The binder covers two joined patches on the helices of cytochrome c oxidase assembly factor 5 from Chytridiomycetes. One patch is largely nonpolar, built from target residues F8, L11, V12, L15, V28 and L32, with the basic residues R27 and K29 at its edge. The other runs along a later helix, where target Y51, F52 and V59 lie among the charged residues E49, K55, R56, R62 and R63, with D60 in a nearby loop.

Target sequence: MPSCKKLFDDLVVCLSASDCVLVEKNRVKECLDKKHDESVPKECRLLQESYFACKRSVVDPRRRFRGPLGGRPEDSNSNDDNQ

The binder is a three-helix minibinder of 92 residues. Helix 3 supplies most of the interface: L86 and V82 sit on the nonpolar patch, L74 sits against target F52 and V59, and D71 and R75 pair with target R56 and E49. Helix 1 reaches the R62 end of the target, and E39 on helix 2 pairs with target R27 and K29.

Starting binder sequence: PSPEEREIRELRRIIRMLLRELRRLARILRRIAKRDPSEEKMLRKVERALRIFRRRFKRAKTPEELEALIDDVLRLVNYVEVYIALYKRDNQ

The predicted pose of the binder on its target:
């Protein structure tokens, strides 16, 4: 189970409730773009960056971010093949 | 093979996995764009990025270049994943 799922879900909720969507009437997916930073709360952008950092640590645990998942050695990921 | 050569091999494996994922997401965008022409711009952006990423992948020689490519490809993969999820919520 990917531990980054909560960050993903939280990001979707955050953007959906933003002024970018509710006041400016943009579609939610358009509010991902940084051009809307004045109508998207910083909290949502922090979630976007946290989601990236989470996914980055899963892809290459040797980077040793020690994020919410904790680090694992490079050879102990039980669910992925190299191909 | 040196430790650096082994590291490069592993970084290349990660990039191949990420490019495969981005191609999968592009196929989803293509299906969306067939029914919703307003989404064609996003599809074209991803397809152009795939061409650029494949060229960078062919040319990259150092671990630093490969790690930068991982970051760039992953950032686009994550963006497109969220984009598609939000599209589906808007159209469901």
């Amino acid at each position: 189970m990917p531990s980054c799922k909560k960050l993903f879900d939280d990001l979707v909720v955050c953007l959906s409730a933003s002024d970018c969507v509710l006041v400016e009437k943009n579609r939610v997916k358009e509010c991902l773009d940084k051009k809307h930073d004045e109508s998207v709360p910083k909290e949502c952008r922090l979630l976007q960056e946290s989601y990236f950092a989470c996914k980055r640590s899963v892809v290459d645990p040797r980077r040793r971010f020690r994020g919410p998942l904790g680090g694992r050695p490079e050879d102990s990921n039980s669910n992925d093949d190299n191909q | 093979p040196s430790p650096e050569e082994r590291e490069i091999r592993e970084l290349r494996r990660i990039i191949r996995m990420l490019l495969r994922e981005l191609r999968r997401l592009a196929r989803i965008l293509r299906r969306i764009a067939k029914r919703d022409p307003s989404e064609e711009k996003m599809l074209r952006k991803v397809e152009r990025a795939l061409r650029i990423f494949r060229r960078r992948f062919k040319r990259a020689k150092t671990p630093e270049e490969l790690e930068a490519l991982i970051d760039d490809v992953l950032r686009l993969v994550n963006y497109v994943e969220v984009y598609i999820a939000l599209y589906k919520r808007d159209n469901q």

Every structure described here is a computed model, and every effect on binding is likewise a computational call, read from how a structure prediction model scores the interface. Each variant is built from the parent, meaning the best design so far, and is compared with it.

## Variant 1: E10R, L86E

E10, on helix 1, forms a salt bridge with target R62. L86, on helix 3, lies against target V12, V28, K29 and L32. Against the target, E10R with L86E makes for a better binder, by prediction, and the pair is carried into the parent. R10 now pairs with target D60, although it also sits near the like charge of target R62. E86 contacts target R27 and V28 and hydrogen-bonds to the backbone of V28. A negative side chain plausibly suits the basic edge of this patch, but the pose shifts and the two mutations are not separated.

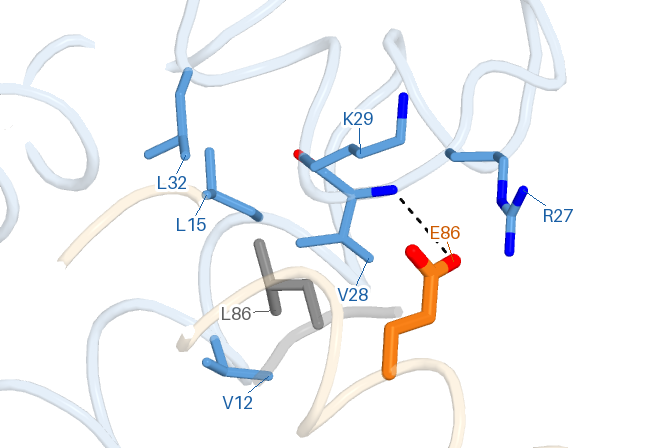
Close-up of L86E, with the old side chain in gray, the new one in orange and target residues V12, L15, R27, V28, K29 and L32 in blue. Throughout, dashed lines are the polar contacts of just the one model drawn; the text goes by what most predictions agree on, which may be fewer bonds.

## Variant 2: V82L, E86L

V82, in the middle of helix 3, touches target F8, V28, K29 and L32. E86 holds the contacts with target R27 and V28 just described. Predicted affinity for the target after V82L with E86L: reduced. The parent is kept. L82 reaches target F8, L11, L32 and Y51 but leaves V28 and K29, while L86 returns to V12, V28, K29 and L32. The contacts do not account for the loss, since nonpolar packing is broadly maintained; the shift in pose may matter more than either side chain.

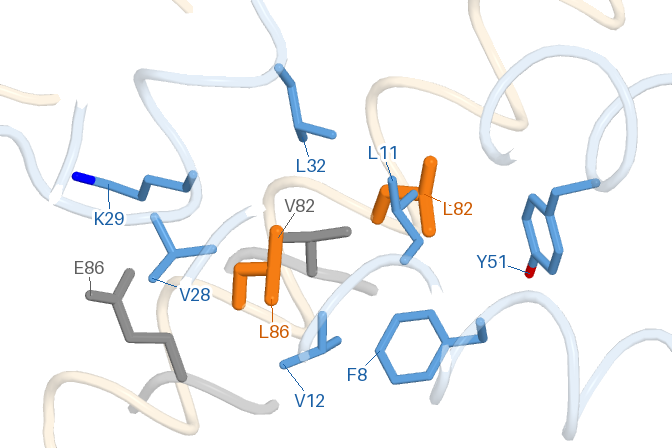
Close-up of V82L and E86L beside target residues F8, L11, V12, V28, K29, L32 and Y51.

## Variant 3: R75W, Y83E

R75 forms a salt bridge with target E49 and lies on target F52. Y83, two turns further along helix 3, rests on target K29. It is predicted binding to the target that is assessed for the R75W, Y83E variant; the variant binds about as strongly as the parent, which remains in place. W75 keeps the contact with F52 but gives up the charge pairing with E49. E83 gains salt bridges with target R27 and K29. One likely reading is that charge pairing lost at one position is offset by charge pairing gained at the other.

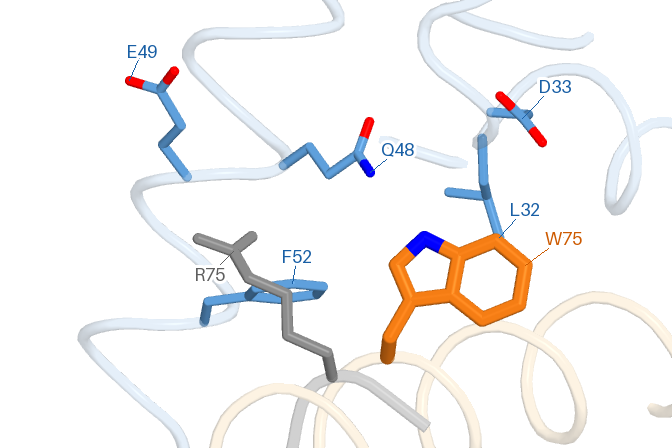
Close-up of R75W beside target residues L32, D33, Q48, E49 and F52.

## Variant 4: V82S

This single mutation replaces V82, which touches target F8, V28, K29 and L32, with a small polar residue. Tried V82S; binding to the target drops sharply, per model. The parent is unchanged. The model no longer settles on a dependable placement for the binder, so no new contacts can be read for S82. Serine is smaller and more polar than valine, and probably fills this nonpolar site poorly.

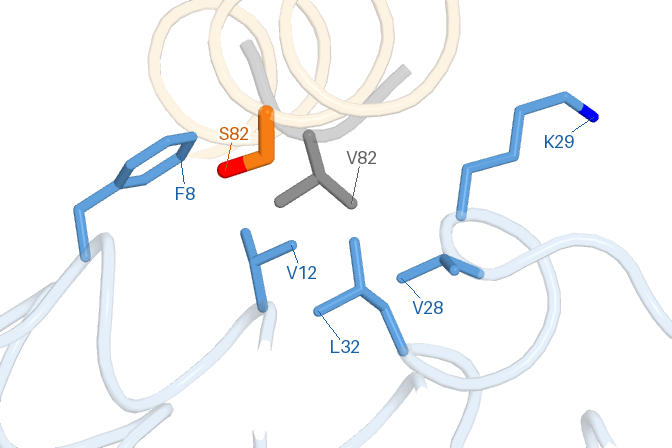
V82S laid onto the earlier design's pose, beside target residues F8, V12, V28, K29 and L32.

## Variant 5: Y83W, E86W

Two neighboring positions on helix 3 become tryptophan. Y83 rests on target K29, and E86 contacts target R27 and V28 with a hydrogen bond to the backbone of V28. Against the target, Y83W with E86W makes for a much worse binder, as modelled, and neither mutation is kept. W83 still rests on K29. W86 touches target V12 and V28 but loses R27 and the hydrogen bond. Elsewhere, binder E81 loses its hydrogen bond to target Y51. Two bulky rings side by side may be hard to accommodate, though which one does the harm is not resolved.

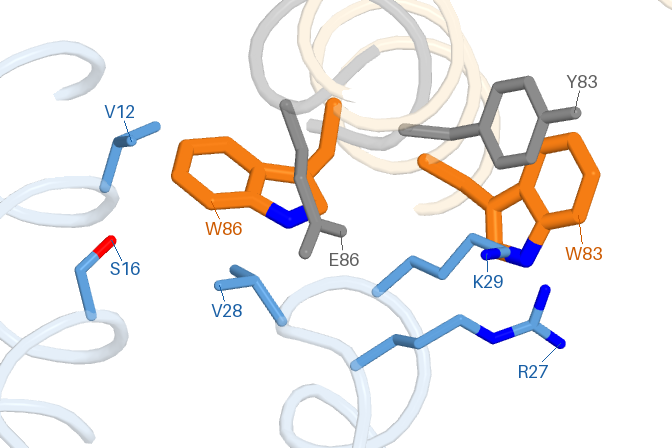
Close-up of Y83W and E86W beside target residues V12, S16, R27, V28 and K29.

## Variant 6: A85H

A85, on helix 3, makes a small contact with target F8. Predicted affinity for the target after A85H: improved. H85 joins the parent. The new side chain still meets F8, and the pose shifts so that helix 1 gains contacts, with R13 on target P61 and I14 on target R56. Some charge pairing is lost, including that between binder E39 and target R27. Histidine is larger than alanine and aromatic, so it likely offers F8 more surface.

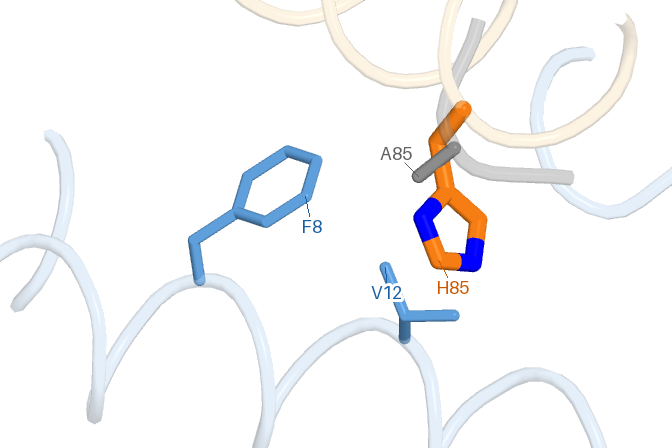
Close-up of A85H beside target residues F8 and V12.

## Variant 7: M17E, E67Q

M17, on helix 1, lies against target V59. E67, near the start of helix 3, forms a salt bridge with target R56. It is modelled binding to the target that is assessed for the M17E, E67Q variant; the variant binds less strongly than the parent, which stands. E17 still touches V59, while Q67 only grazes R56. Glutamine carries no charge to pair with arginine, and glutamate is a poor match for nonpolar V59, so either mutation could contribute.

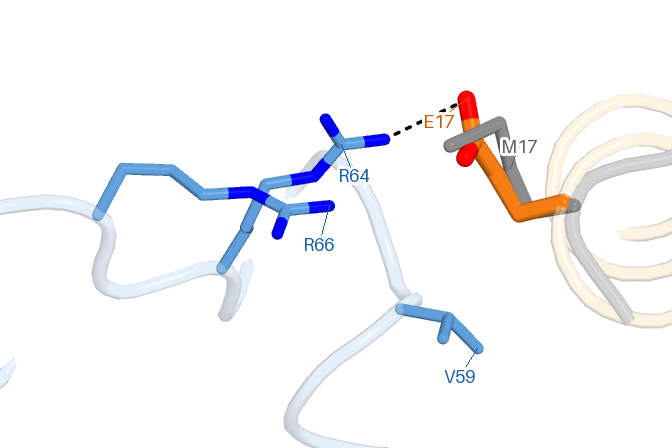
Close-up of M17E beside target residues V59, R64 and R66.

## Variant 8: R10E, H85M

R10 pairs with target D60 but also lies close to the like charges of target R56 and R62. H85 touches target F8. Tried R10E with H85M; binding to the target holds about steady, per model. The parent keeps R10 and H85. E10 has no lasting contact with the target, and M85 moves from F8 to target V12. The loss of R10 may cost little because its attraction to D60 is offset by nearby positive charge.

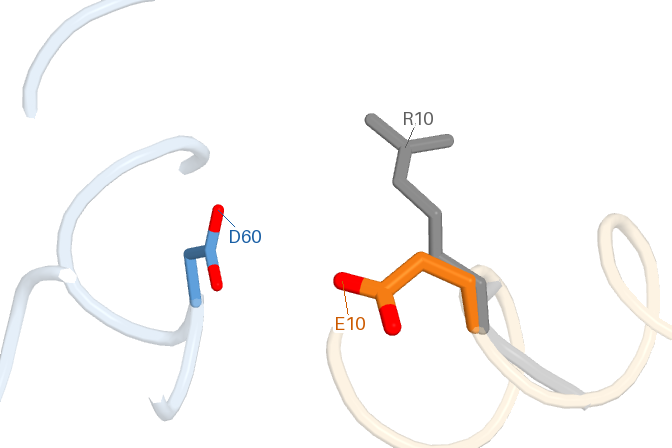
R10E beside target residue D60, with the old binder laid onto the new pose.

## Variant 9: M17K, Y83R

Here M17, against target V59, and Y83, on target K29, both become basic. Against the target, M17K with Y83R makes for a much worse binder, by prediction, and the parent does not change. K17 loses its hold on V59. R83 still lies on K29, and the nearby salt bridge between binder E86 and K29 disappears. A positive charge beside K29 is likely unfavorable, as is the loss of nonpolar contact at V59; the two effects are not separated.

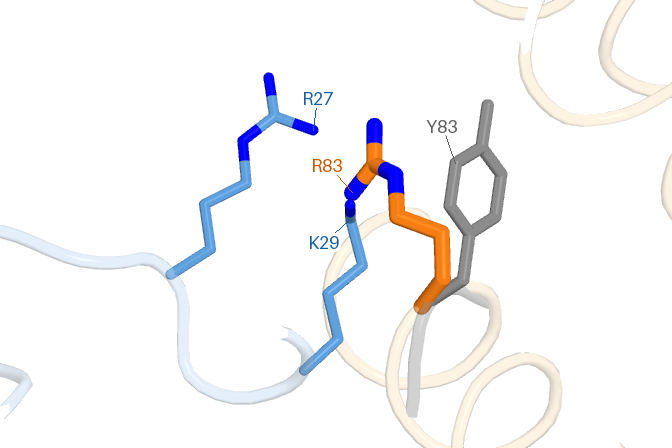
Close-up of Y83R beside target residues R27 and K29.

## Variant 10: N78T, E86L

N78, on helix 3, touches target L32, Y51 and F52. E86 now forms salt bridges with target R27 and K29 as well as its hydrogen bond to the backbone of V28. Predicted affinity for the target after N78T with E86L: improved. Both mutations enter the parent, so position 86 is leucine again. T78 sits on target Y51 and K55, and L86 covers V12, V28, K29 and L32. The pose shifts, and binder E39 regains its salt bridge with K29. Leucine suits the nonpolar residues here, but the opposite swap accompanies an earlier gain, so the setting evidently matters.

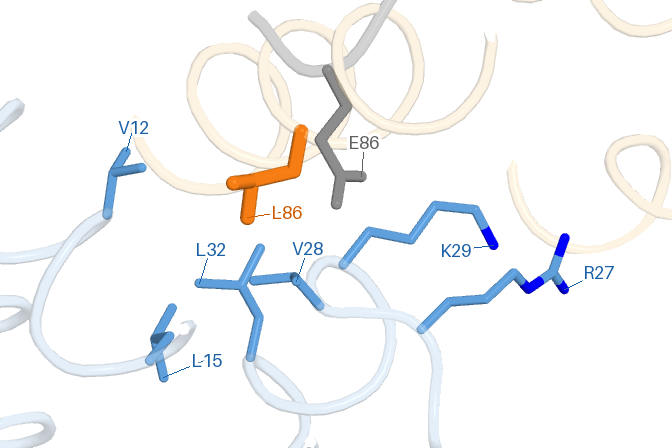
Close-up of E86L beside target residues V12, L15, R27, V28, K29 and L32.

## Variant 11: L74I, D90N

L74 lies centrally on helix 3, against target F52, K55, R56 and V59. D90, near the end of the same helix, only brushes target R27 and V28. It is computed binding to the target that is assessed for the L74I, D90N variant; the variant binds less strongly than the parent, which is retained. I74 keeps F52, R56 and V59 but leaves K55, and N90 has no lasting contact. Binder E67 also loses its salt bridge with R56. Isoleucine is as nonpolar as leucine, so a difference in shape is the likelier issue if position 74 is responsible.

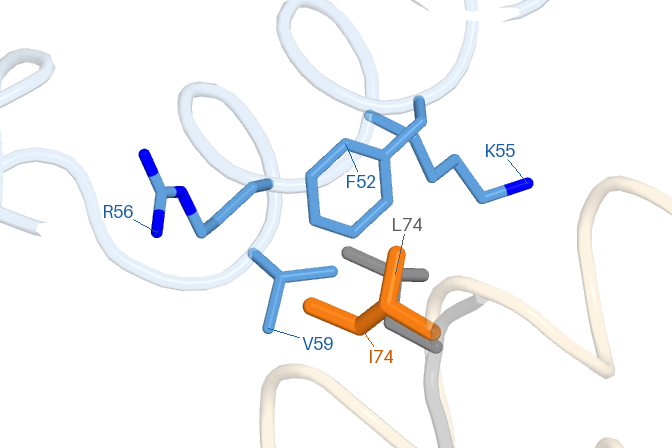
L74I beside target residues F52, K55, R56 and V59, with the old binder laid onto the new pose.

## Variant 12: D71L

D71, on helix 3, forms a salt bridge with target R56 and also touches target F52. Tried D71L alone; binding to the target drops, per model. Aspartate stays in the parent. L71 still lies on R56 but no longer pairs with it, and binder E67 loses its own salt bridge with the same arginine. Leucine has no charge to offer R56, which probably explains the loss.

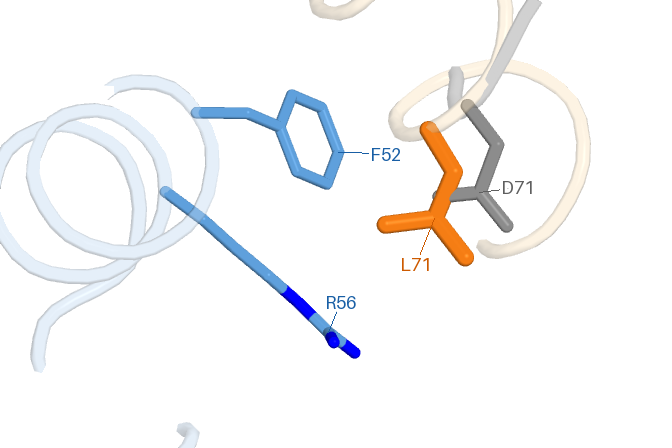
Close-up of D71L beside target residues F52 and R56.

## Variant 13: R10K, L86H

R10 pairs with target D60 and lies against R62, while L86 covers target V12, V28, K29 and L32. Against the target, R10K with L86H makes for a worse binder, as modelled, and the parent is kept. K10 merely grazes D60, and H86 retains only V28. The pose shifts, with binder E39 losing its salt bridge with K29. Histidine is more polar than leucine and likely serves the nonpolar patch less well, though the change at position 10 may also contribute.

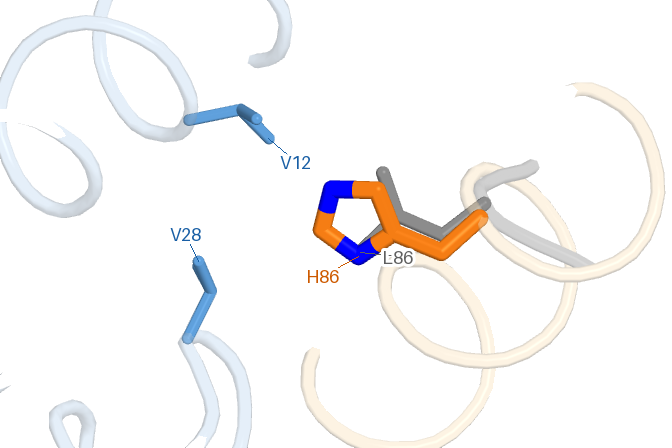
L86H beside target residues V12 and V28, with the old binder laid onto the new pose.

## Variant 14: R13D, D71Y

R13, on helix 1, has no lasting contact with the target in the parent. D71 pairs with target R56 and touches F52. Predicted affinity for the target after R13D with D71Y: reduced. The parent stays as it is. D13 also makes no lasting contact. Y71 lies on both F52 and R56 but cannot form the salt bridge. The missing negative charge at position 71 is a plausible cause, in keeping with D71L, although R13D is not tested alone.

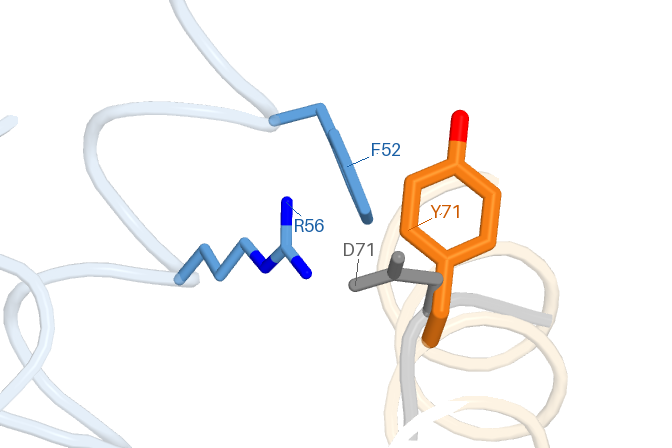
Close-up of D71Y beside target residues F52 and R56.

## Variant 15: Y79T, Y87H

Y79 lies on target L32, and Y87, two turns later on helix 3, lies on target K29. It is predicted binding to the target that is assessed for the Y79T, Y87H variant; the variant binds less strongly than the parent, and both tyrosines remain. T79 scarcely reaches L32. H87 stays on K29 and adds a hydrogen bond to it. Threonine is much smaller than tyrosine, so lost surface at L32 is the likelier cause, but the pair leaves this open.

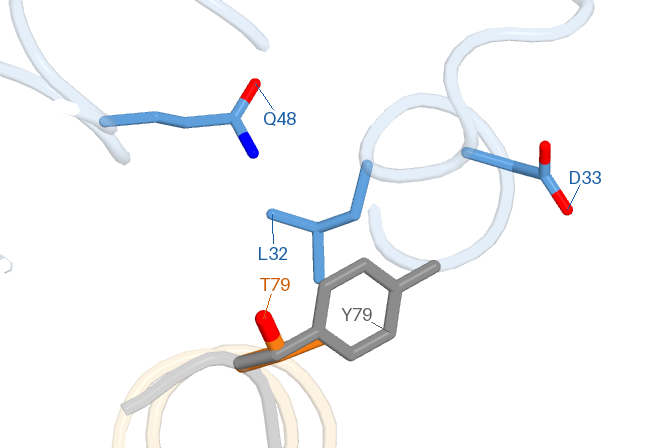
Close-up of Y79T beside target residues L32, D33 and Q48.

## Variant 16: Y87W

The same Y87, resting on target K29, is exchanged for another aromatic residue. Tried Y87W; binding to the target holds about steady, per model. The parent keeps tyrosine. W87 rests on K29 as before, and one large aromatic ring apparently does the work of another here.

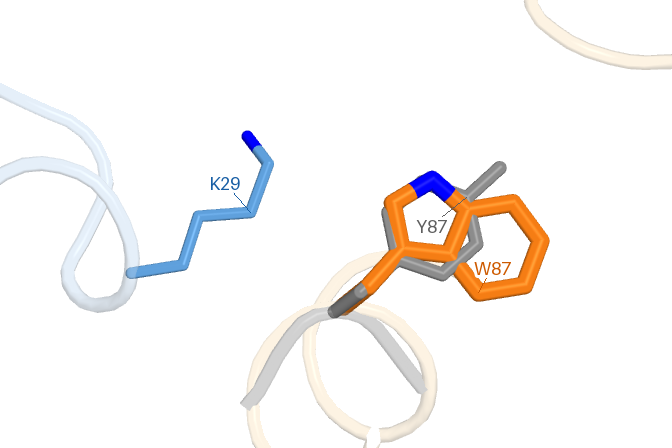
Close-up of Y87W beside target residue K29.

## Variant 17: T78V

T78 touches target Y51 and K55. Against the target, T78V makes for an essentially unchanged binder, by prediction, and threonine is retained. V78 touches the same two residues. Valine is close to threonine in size but lacks the hydroxyl, which therefore seems to add little.

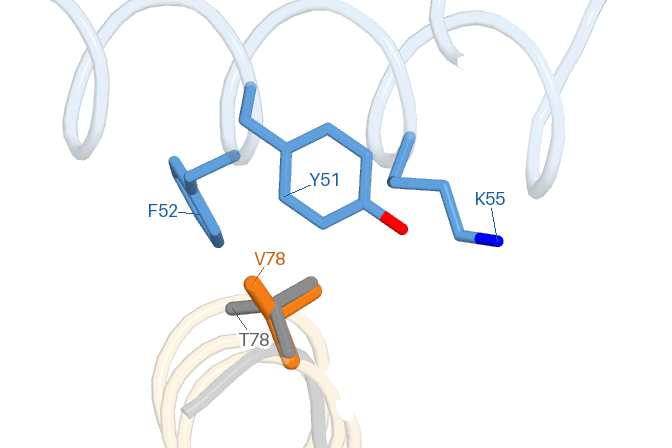
Close-up of T78V beside target residues Y51, F52 and K55.

## Variant 18: E81I

E81, on helix 3, forms a hydrogen bond with target Y51. Predicted affinity for the target after E81I: about unchanged. Glutamate stays in the parent. I81 gives up the hydrogen bond and only skims target F8, Y51 and Q83. That bond probably contributes little on balance.

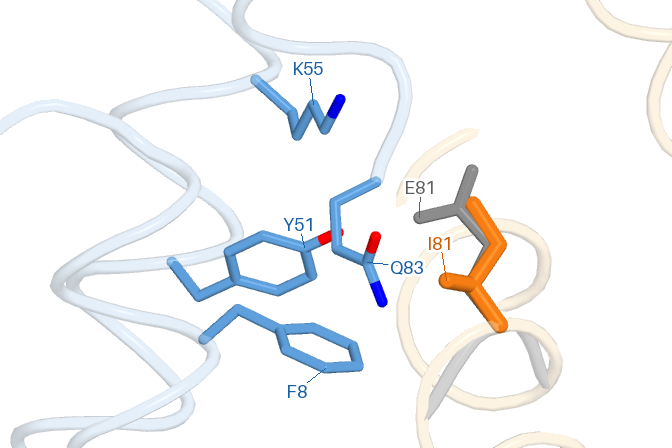
Close-up of E81I beside target residues F8, Y51, K55 and Q83.

## The final design

The best design overall is the parent formed by N78T with E86L. It differs from the starting binder at three positions, E10R, N78T and A85H, and is predicted to bind far more strongly than the start.

Final binder sequence: PSPEEREIRRLRRIIRMLLRELRRLARILRRIAKRDPSEEKMLRKVERALRIFRRRFKRAKTPEELEALIDDVLRLVTYVEVYIHLYKRDNQ

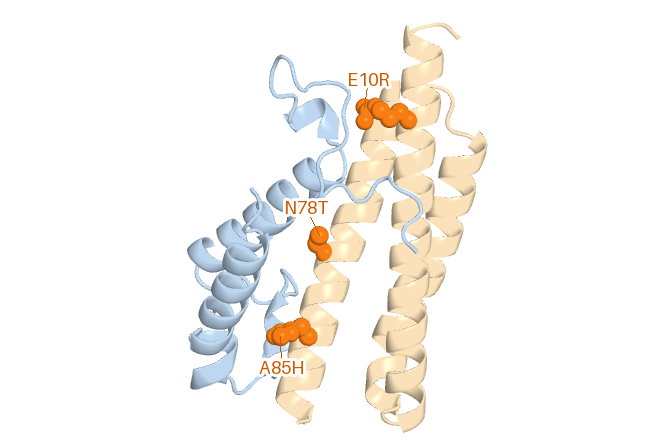
The whole final complex, with the target in pale blue, the binder in pale orange and the side chains that differ from the start as orange spheres.

## What this target wants from a binder

The predictions favor a helix whose nonpolar side chains fill the patch around target F8, V12, V28 and L32. Position 82 is the clearest case: valine serves well, and serine alone is predicted to be ruinous. Leucine there comes only with a second change, so its penalty is less certain. Position 86 accepts leucine or glutamate, depending on the surrounding design, while tryptophan and histidine appear only in weaker pairs. At position 85, histidine improves on alanine beside F8, and methionine appears tolerable.

Along the second patch, the predictions favor a negative charge facing target R56. Aspartate at position 71 is the best supported, because leucine alone weakens predicted binding and tyrosine does so in a pair. Glutamate at 67 plausibly helps in the same way. Leucine at 74 and methionine at 17 suit the area around target V59, though their replacements are always tested with a partner.

Other positions are more forgiving. Threonine and valine are interchangeable at 78, as are tyrosine and tryptophan at 87, and position 81 does not depend on its hydrogen bond. The value of arginine at position 10 remains unsettled.

What to avoid, on these predictions, is a small polar residue in the nonpolar patch, the loss of negative charge opposite R56 and, less certainly, added positive charge beside K29 or paired tryptophans at 83 and 86.